# Reading a nanobody interface on thioredoxin

An arginine on a loop of the target, a thioredoxin from Actinomycetota, is the most distinctive residue of this site. On one side of it lies a strand bearing two leucines, and on the other a helix bearing a histidine, a tryptophan and two acidic residues. The binder is a 114-residue nanobody, and each trial edits the best design so far. All structures and binding outcomes here are computed predictions, and none comes from an assay.

Target sequence: MIELDAGTFEAAISDGPLLVDFWAPWCRPCKALEPILAELEATVPVAKLNVDDHPGLAARFDVLSIPTVTLFANGEPVSSLLGIRPKAHFTDWLTEVLPAAQVDADS

Starting nanobody: QVQLVESGGGLVQVGGSLRLSCVVSGSISRYNIIGWYRQAPGKRREMVADIDYKGYAQYAGSVKGRFTISRDNAKKTSYLQMNNVKPEDTGVYYCRLVDRGGYWGQGTQVTVSS

A model of the two together, with the target as the first chain:
């Protein structure tokens, strides 16, 4: 799971689907989410963005609470889940939203 | 397009109760989160509570035990039951839908008076 910064963020979200975990070191639920995201990496790439280090990026994507996990595709946010949730919620969510995030050339 | 309309705000006495409603219209995905946020004059908008499509709720520490969020998926509506209100609960309360993007209502004023 890679950590993004202002220099790498745009390139990372501009290609295929990417989950971005918006987090901060002081956020206990964010840390509890890491094992779940590690399991999801088998399905879709996952990266992290520290909102304390990058408040402008957090604001750009309307991140008002953490953790926030946002699915990006082609440079745009597709869908988000807020707060810590059971793994099943994340897998059900991805089952619904990943097909839409992967479809861009079929017209 | 997606629209959110809050209602139920007004004047309430300290220790009293008030119920806010948020009706969502338009096409929304199954996996969405409805949240309530508030903003007092001169302060940042802060999270009060949110609830996911399965009914799992989260609360800010300042309202836990006093406020209850719920949702009715058939009516595309969220409710915020505010009990035992305090002066610091005064502010504009906004409904937020987190779906394929973030959407906000126009807000409803809650004023807690002694």
């Amino acid at each position: 799971m890679i950590e993004l910064d202002a220099g790498t963020f745009e390139a990372a979200i501009s290609d295929g689907p990417l989950l971005v975990d918006f987090w901060a070191p002081w956020c206990r639920p964010c840390k509890a989410l890491e094992p779940i995201l590690a399991e999801l990496e088998a399905t879709v790439p996952v990266a992290k963005l520290n909102v304390d280090d990058h408040p402008g990026l957090a604001a750009r994507f309307d991140v008002l609470s953490i953790p926030t996990v946002t699915l990006f595709a082609n440079g745009e946010p597709v869908s988000s889940l807020l707060g810590i949730r059971p793994k099943a919620h994340f897998t059900d969510w991805l089952t619904e939203v990943l097909p839409a995030a992967q479809v861009d050339a079929d017209s | 397009q997606v629209q959110l309309v809050e209602s139920g705000g007004g004047l309430v006495q300290v220790g009293g109760s008030l119920r806010l409603s948020c009706v969502v219209s338009g096409s929304i995905s199954r996996y969405n989160i409805i949240g309530w946020y508030r903003q007092a004059p001169g302060k940042r908008r802060e999270m009060v509570a949110d609830i996911d499509y399965k009914g799992y709720a989260q609360y800010a520490g300042s309202v836990k035990g006093r406020f209850t969020i719920s949702r009715d998926n058939a009516k595309k509506t969220s409710y915020l039951q505010m009990n035992n209100v305090k002066p610091e609960d005064t502010g504009v309360y906004y409904c937020r839908l987190v779906d394929r993007g973030g959407y906000w209502g126009q807000g409803t004023q809650v004023t807690v008076s002694s």

Numbering is sequential along each chain and follows no antibody scheme. In the starting model, the binder's CDR2 holds target Arg85 through Asp50 and Asp52, while its Lys54 and Tyr56 meet the helix. In CDR1, Tyr31 touches target Glu96 and Ile33 lies against the two leucines. CDR3 Arg96 and framework Tyr37 and Trp104 gather around target Asp62 and Leu64.

Trial 1. Computationally, the binder carrying Y31A/I33G compares unfavorably with the starting design. The larger side chains rest on target Glu96, Leu81 and Leu82, and without them the model cannot place the binder reliably. Alanine and glycine probably leave too little surface for packing, though either edit could be responsible.

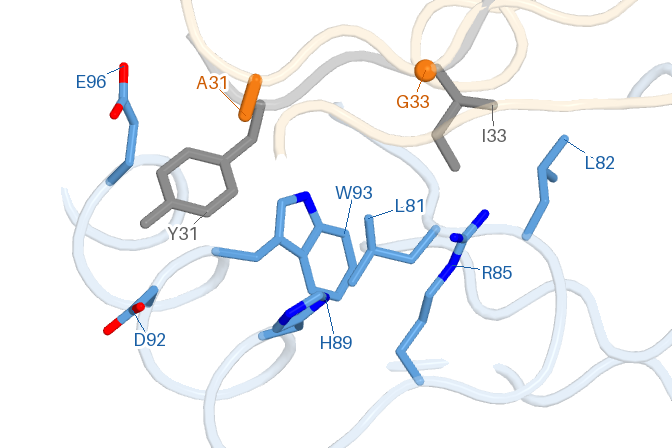
Y31A/I33G laid onto the earlier pose near target Leu81, Leu82 and Glu96, with old side chains gray, new ones orange and target residues blue, as in all close-ups. Dashes in these pictures mark polar contacts in a single prediction; the text goes by what most predictions agree on, which may be fewer bonds.

Trial 2. In the predictions, Y56S/G102D appears to compromise binding. Binder Tyr56 leans on target His89, Gly102 in CDR3 grazes target Asp62, and the variant has no dependable pose. Serine gives up an aromatic ring and aspartate brings negative charge near another acid, so both are plausible liabilities.

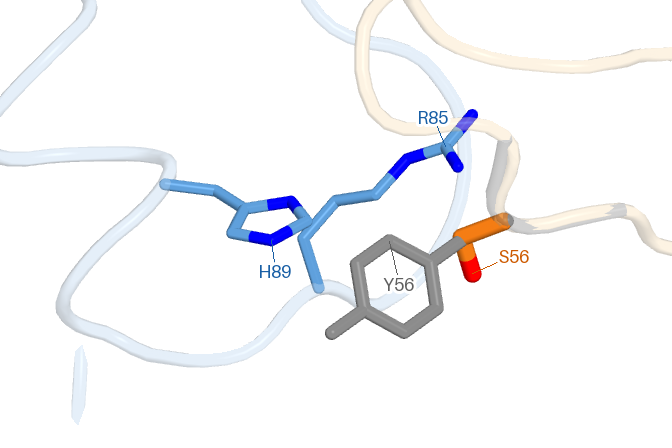
Y56S laid onto the earlier pose, beside target Arg85 and His89.

Trial 3. With D52S/Y56T, the modelled binder is likely looser than the best design so far. Its Asp52 forms a salt bridge with target Arg85 and a hydrogen bond to His89, the residue Tyr56 also touches. Removing both charge and ring presumably weakens this cluster, and the new placement is uncertain.

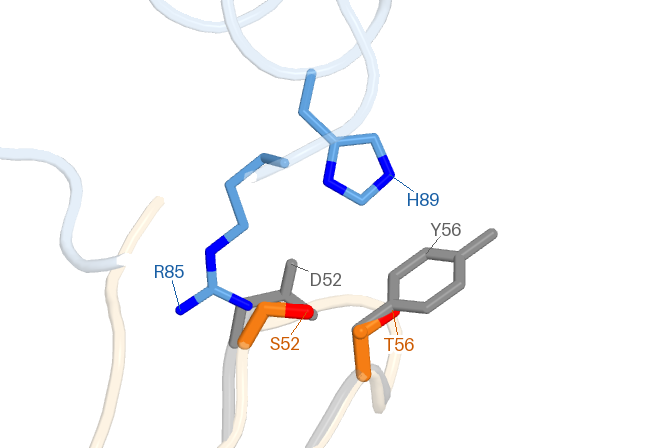
D52S/Y56T laid onto the earlier pose, beside target Arg85 and His89.

Trial 4. After Y31V/A57P, the binder is predicted to bind more tightly. Val31 keeps the contact with target Glu96 and adds Val97, while neighboring binder Arg30 gains a salt bridge to Glu96. A compact hydrophobic side chain may let CDR1 settle closer to the helix. Position 57 in CDR2 has no stable contact before or after, but proline could stiffen the loop, so the credit cannot be divided. Both edits are carried forward.

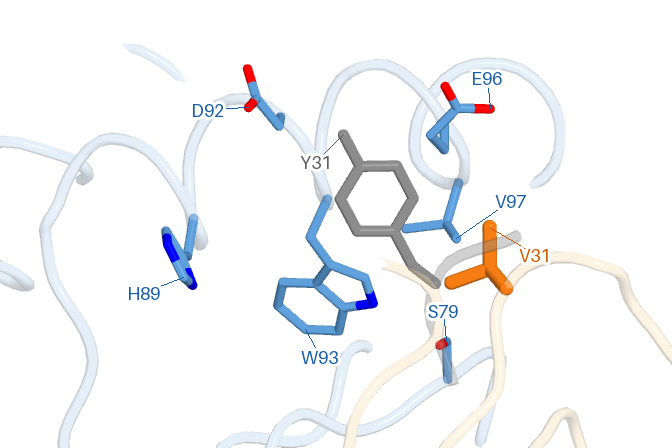
Y31V facing the target helix at Trp93, Glu96 and Val97.

Trial 5. Given D52E/Y56N, predicted binding drops sharply. In the best design so far, binder Asp52 pairs with target Arg85, and Tyr56 spreads across Arg85, Pro86 and His89. The variant finds no reliable pose. Glutamate keeps the charge but may overreach, and asparagine cannot cover the surface a ring does.

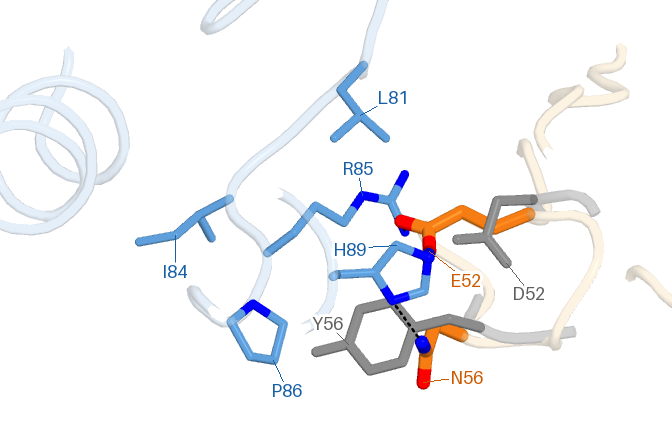
D52E/Y56N beside target Arg85, Pro86 and His89.

Trial 6. In the computed comparison, the binder carrying Q58V fares far worse than the best design so far. Gln58, in CDR2, makes a hydrogen bond to the backbone of target Leu82, which a valine side chain cannot do, and the pose becomes uncertain. As a single edit, this suggests that a polar group reaching the strand's backbone matters.

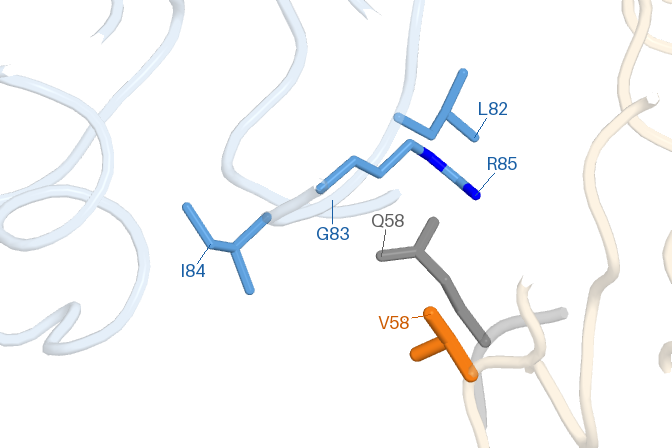
Q58V near target Leu82, Gly83, Ile84 and Arg85.

Trial 7. According to the model, D50N/Y56D appears to compromise binding severely. Asparagine removes the charge behind binder Asp50's salt bridge to target Arg85, and aspartate replaces the ring covering Arg85, Pro86 and His89. No trustworthy pose emerges. Relocating a negative charge within CDR2 seems not to compensate for these losses.

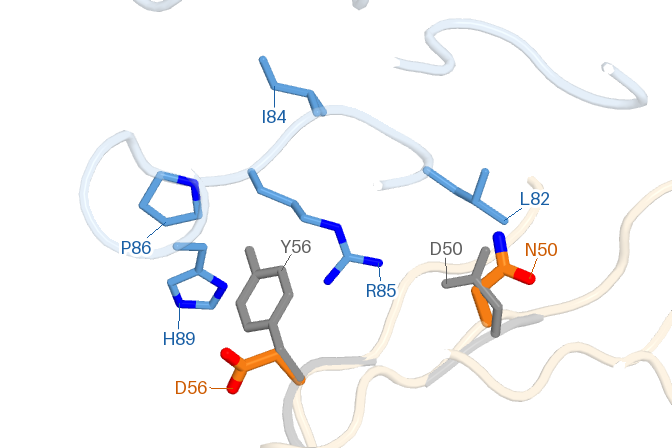
D50N/Y56D laid onto the earlier pose, around target Arg85, Pro86 and His89.

Trial 8. With D52E/D99S, the binder is expected to be far looser than the best design so far, and the model cannot settle its position. Binder Asp99, in CDR3, only skims target Val78, Ser79 and Ser80, whereas Asp52 directly engages Arg85. This trial and trial 5 share D52E, which hints that the acid's length matters, although neither isolates it.

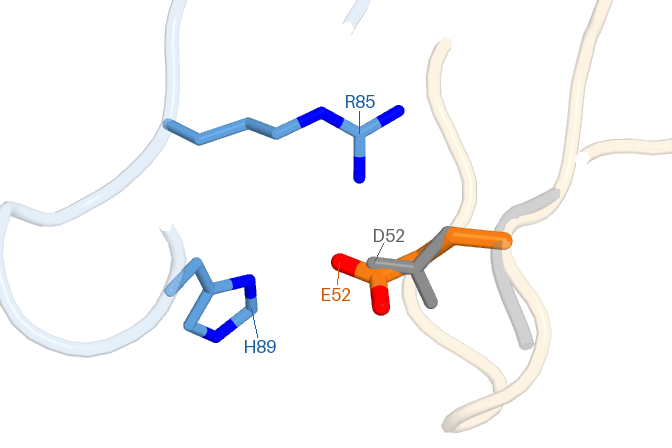
D52E laid onto the earlier pose, beside target Arg85 and His89.

Trial 9. After R30Y/R100L, the modelled binder likely binds much more loosely, with no convincing pose. Binder Arg30 supplies the salt bridge to target Glu96, while Arg100 in CDR3 merely brushes Pro77 and Val78. The lost bridge is the readier explanation, but the edits remove two positive charges together.

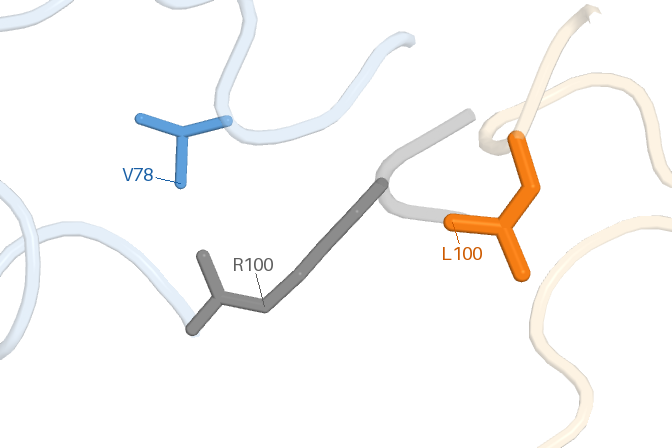
R100L laid onto the earlier pose, near target Val78.

Trial 10. Given D99R/R100K, computed binding falls steeply and the placement becomes unreliable. Both original CDR3 residues lie at the fringe of the target strand, between Pro77 and Ser80, so their faint contacts do not explain the result. Reversing the charge at position 99 might disturb the loop itself.

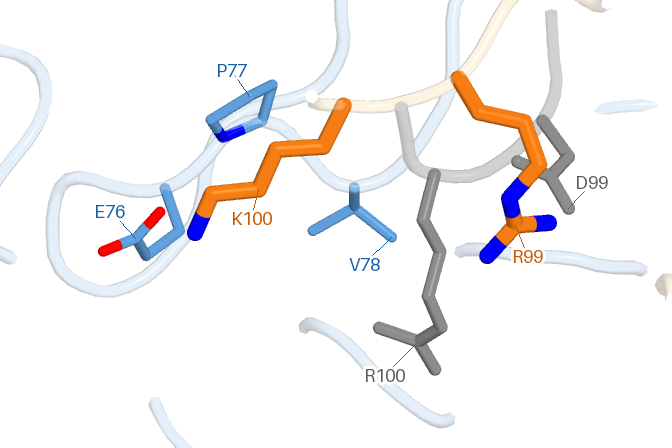
D99R/R100K laid onto the earlier pose, near target Glu76, Pro77 and Val78.

Trial 11. Computationally, the binder carrying I33Y compares very unfavorably with the best design so far. Binder Ile33 fits against target Leu81 and Leu82, but with tyrosine the model finds no secure arrangement. The likely reading is that this spot has no room for a large, rigid ring.

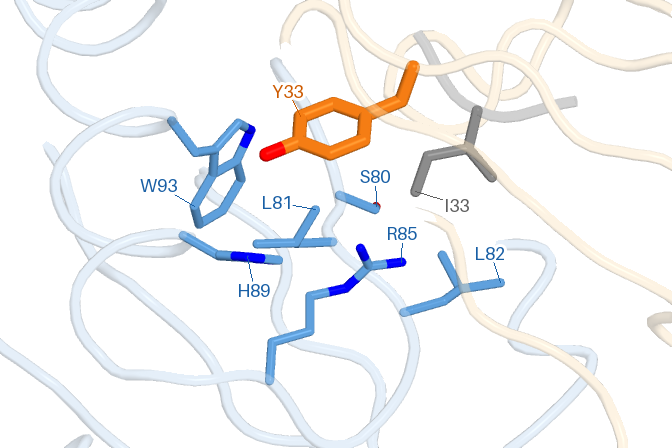
I33Y beside target Leu81, Leu82 and Trp93.

Trial 12. In the predictions, G55L/G102S appears to boost binding. Binder Gly102 has no steady contact, whereas Ser102 touches target Asp62 and hydrogen bonds to it. A neutral hydroxyl suits a carboxylate in a way the aspartate of trial 2 would not. Position 55 in CDR2 makes no lasting contact either way, yet may contribute indirectly. Elsewhere, binder Tyr53 gains hydrogen bonds to the backbone of target His89 and Trp93, Val31 shifts from Val97 to Trp93, and Arg96 leaves Leu64. Both edits are kept.

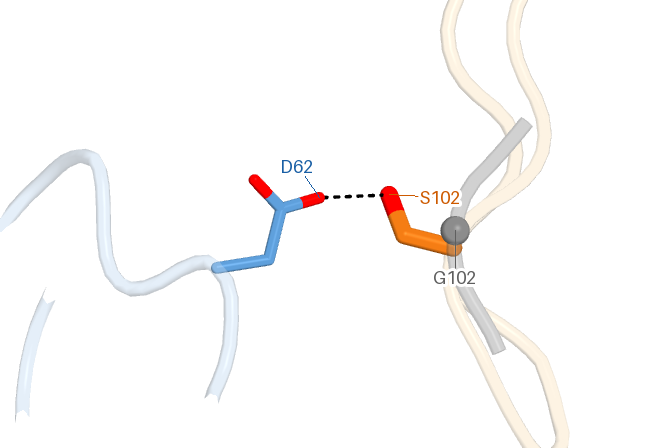
G102S next to target Asp62.

Trial 13. With Y53S, the binder is predicted to be looser than the best design so far. Tyr53, in CDR2, rests on target Trp93 and makes the backbone hydrogen bonds just described, while serine holds no steady contact. It keeps a hydroxyl but apparently lacks the reach. A new hydrogen bond from binder Gln58 to the backbone of target Ile84 does not make up the difference.

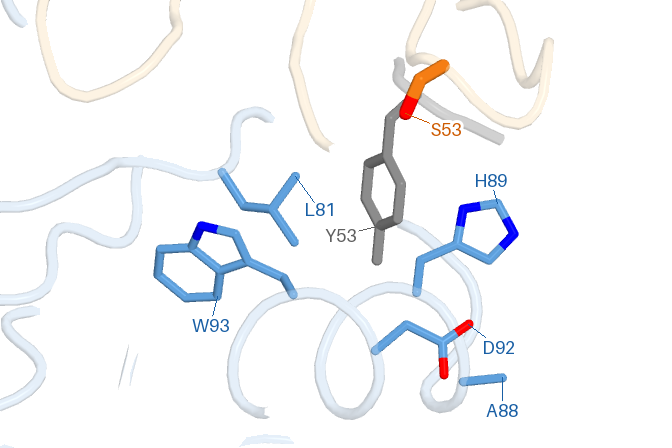
Y53S facing target His89, Asp92 and Trp93.

Trial 14. After K54S/Y56S, the binder is expected to bind far more loosely, and its pose is unresolved. Its Lys54 touches target His89 and forms a salt bridge with Asp92. Tyr56 covers Arg85, Pro86 and His89, with a backbone hydrogen bond to Arg85. Two serines probably strip too much charge and surface from CDR2.

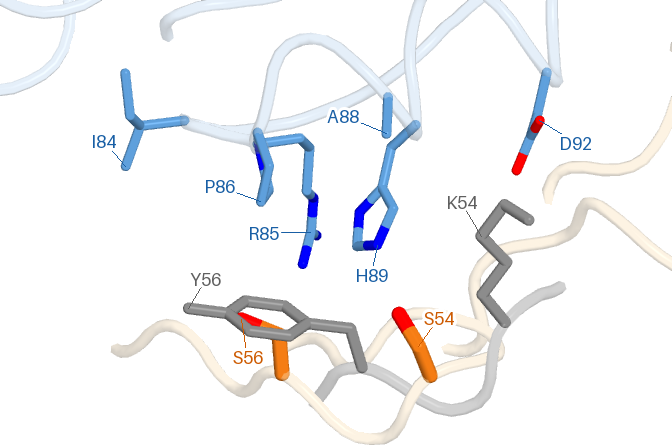
K54S/Y56S beside target Arg85, Pro86, His89 and Asp92.

Trial 15. Given V98L, predicted binding rises. In CDR3, Val98 scarcely reaches target Ser80 and Leu82, while the longer leucine sits against Leu82, plausibly filling a hydrophobic gap. Binder Asp50 also comes to touch Leu82, and Val31 returns from Trp93 to Val97. Asp52 loses its packing against Arg85, and Tyr53 its bond to His89. This single edit is carried forward.

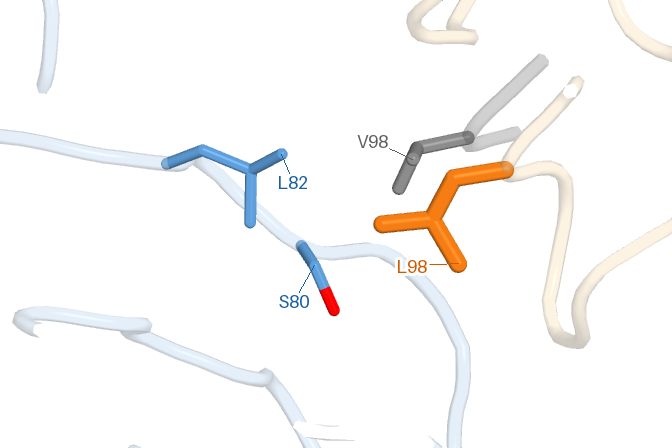
V98L against target Ser80 and Leu82.

Trial 16. Computationally, the binder carrying I33T/K54R compares favorably with the best design so far. Arg54 keeps the salt bridge to target Asp92 and now lies against that residue instead of His89. Thr33 only grazes Leu82, where isoleucine met both leucines. Binder Asp50 also loses its contact with Leu82, Asp52 its hydrogen bond to His89, and Tyr53 its packing on Trp93. Arginine's broad charged group may suit Asp92, but these thinner contacts do not explain the gain. Both edits are kept.

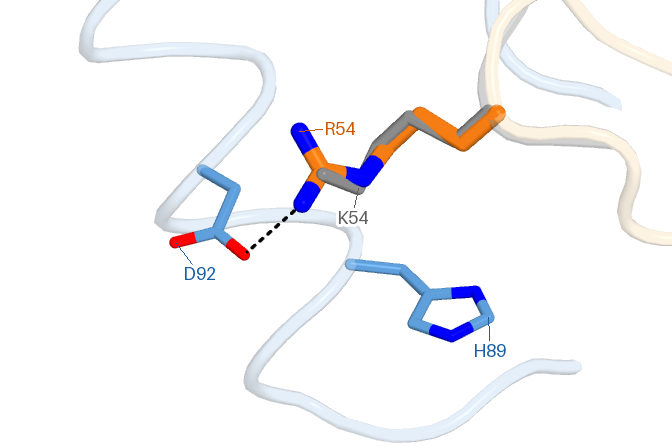
K54R beside target His89 and Asp92.

Trial 17. According to the model, V31S/R54P appears to compromise binding heavily, leaving no credible pose. Serine removes the hydrophobic side chain that meets target Glu96 and Val97. Proline removes the salt bridge to Asp92 and may distort CDR2. Either change could loosen the hold on the helix.

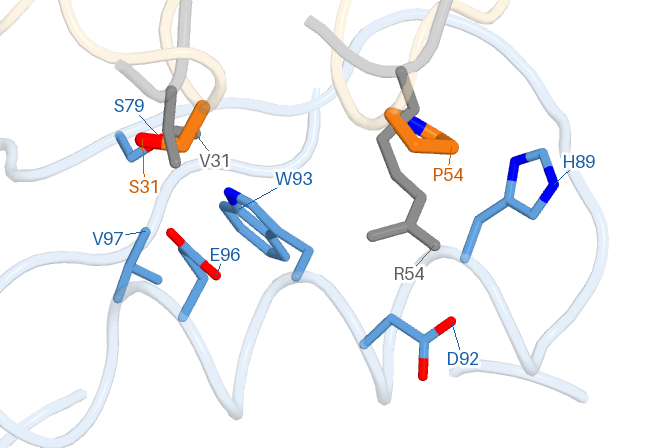
V31S/R54P along the target helix at Asp92, Glu96 and Val97.

The best design overall comes from trial 16 and carries Y31V/I33T/K54R/G55L/A57P/V98L/G102S. It is predicted to bind far better than the starting nanobody, and its interface is modelled with confidence.

Final nanobody: QVQLVESGGGLVQVGGSLRLSCVVSGSISRVNTIGWYRQAPGKRREMVADIDYRLYPQYAGSVKGRFTISRDNAKKTSYLQMNNVKPEDTGVYYCRLLDRGSYWGQGTQVTVSS

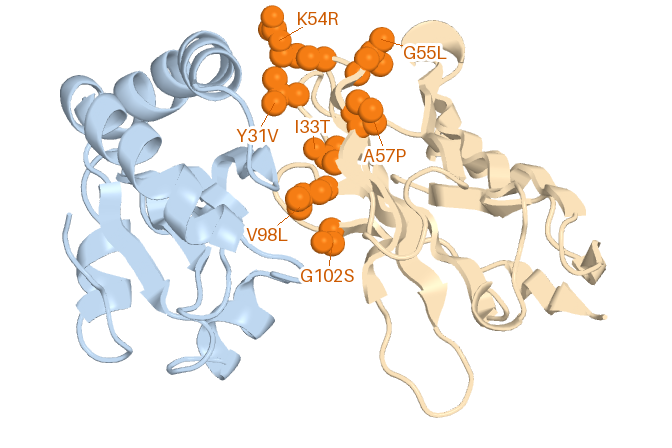
The final complex, with the target pale blue, the binder pale orange and side chains that differ from the start as orange spheres.

The predictions favor a binder that answers each charged target residue in kind of shape and with opposite charge: Asp52 for Arg85, Arg54 for Asp92, Arg30 for Glu96, and Arg96 for Asp62, joined there by the hydroxyl of Ser102. They favor hydrophobic side chains of moderate size, with binder Val31 at target Val97 and Leu98 at Leu82. Aromatic rings supply broader cover, binder Tyr56 over target Arg85 and His89, and Tyr37 and Trp104 on Leu64. Position 58 seems to need a polar side chain that reaches the backbone of target Leu82.

Single edits argue against tyrosine at binder position 33, serine at 53 and valine at 58. Paired edits, which are weaker evidence, argue against shrinking Tyr56, lengthening or neutralizing Asp52, neutralizing Asp50, and removing the positive charge at 30 or 54. Binder Asp99 and Arg100 also deserve caution, since every variant that changes them is predicted to bind far worse despite their slight contact with the target.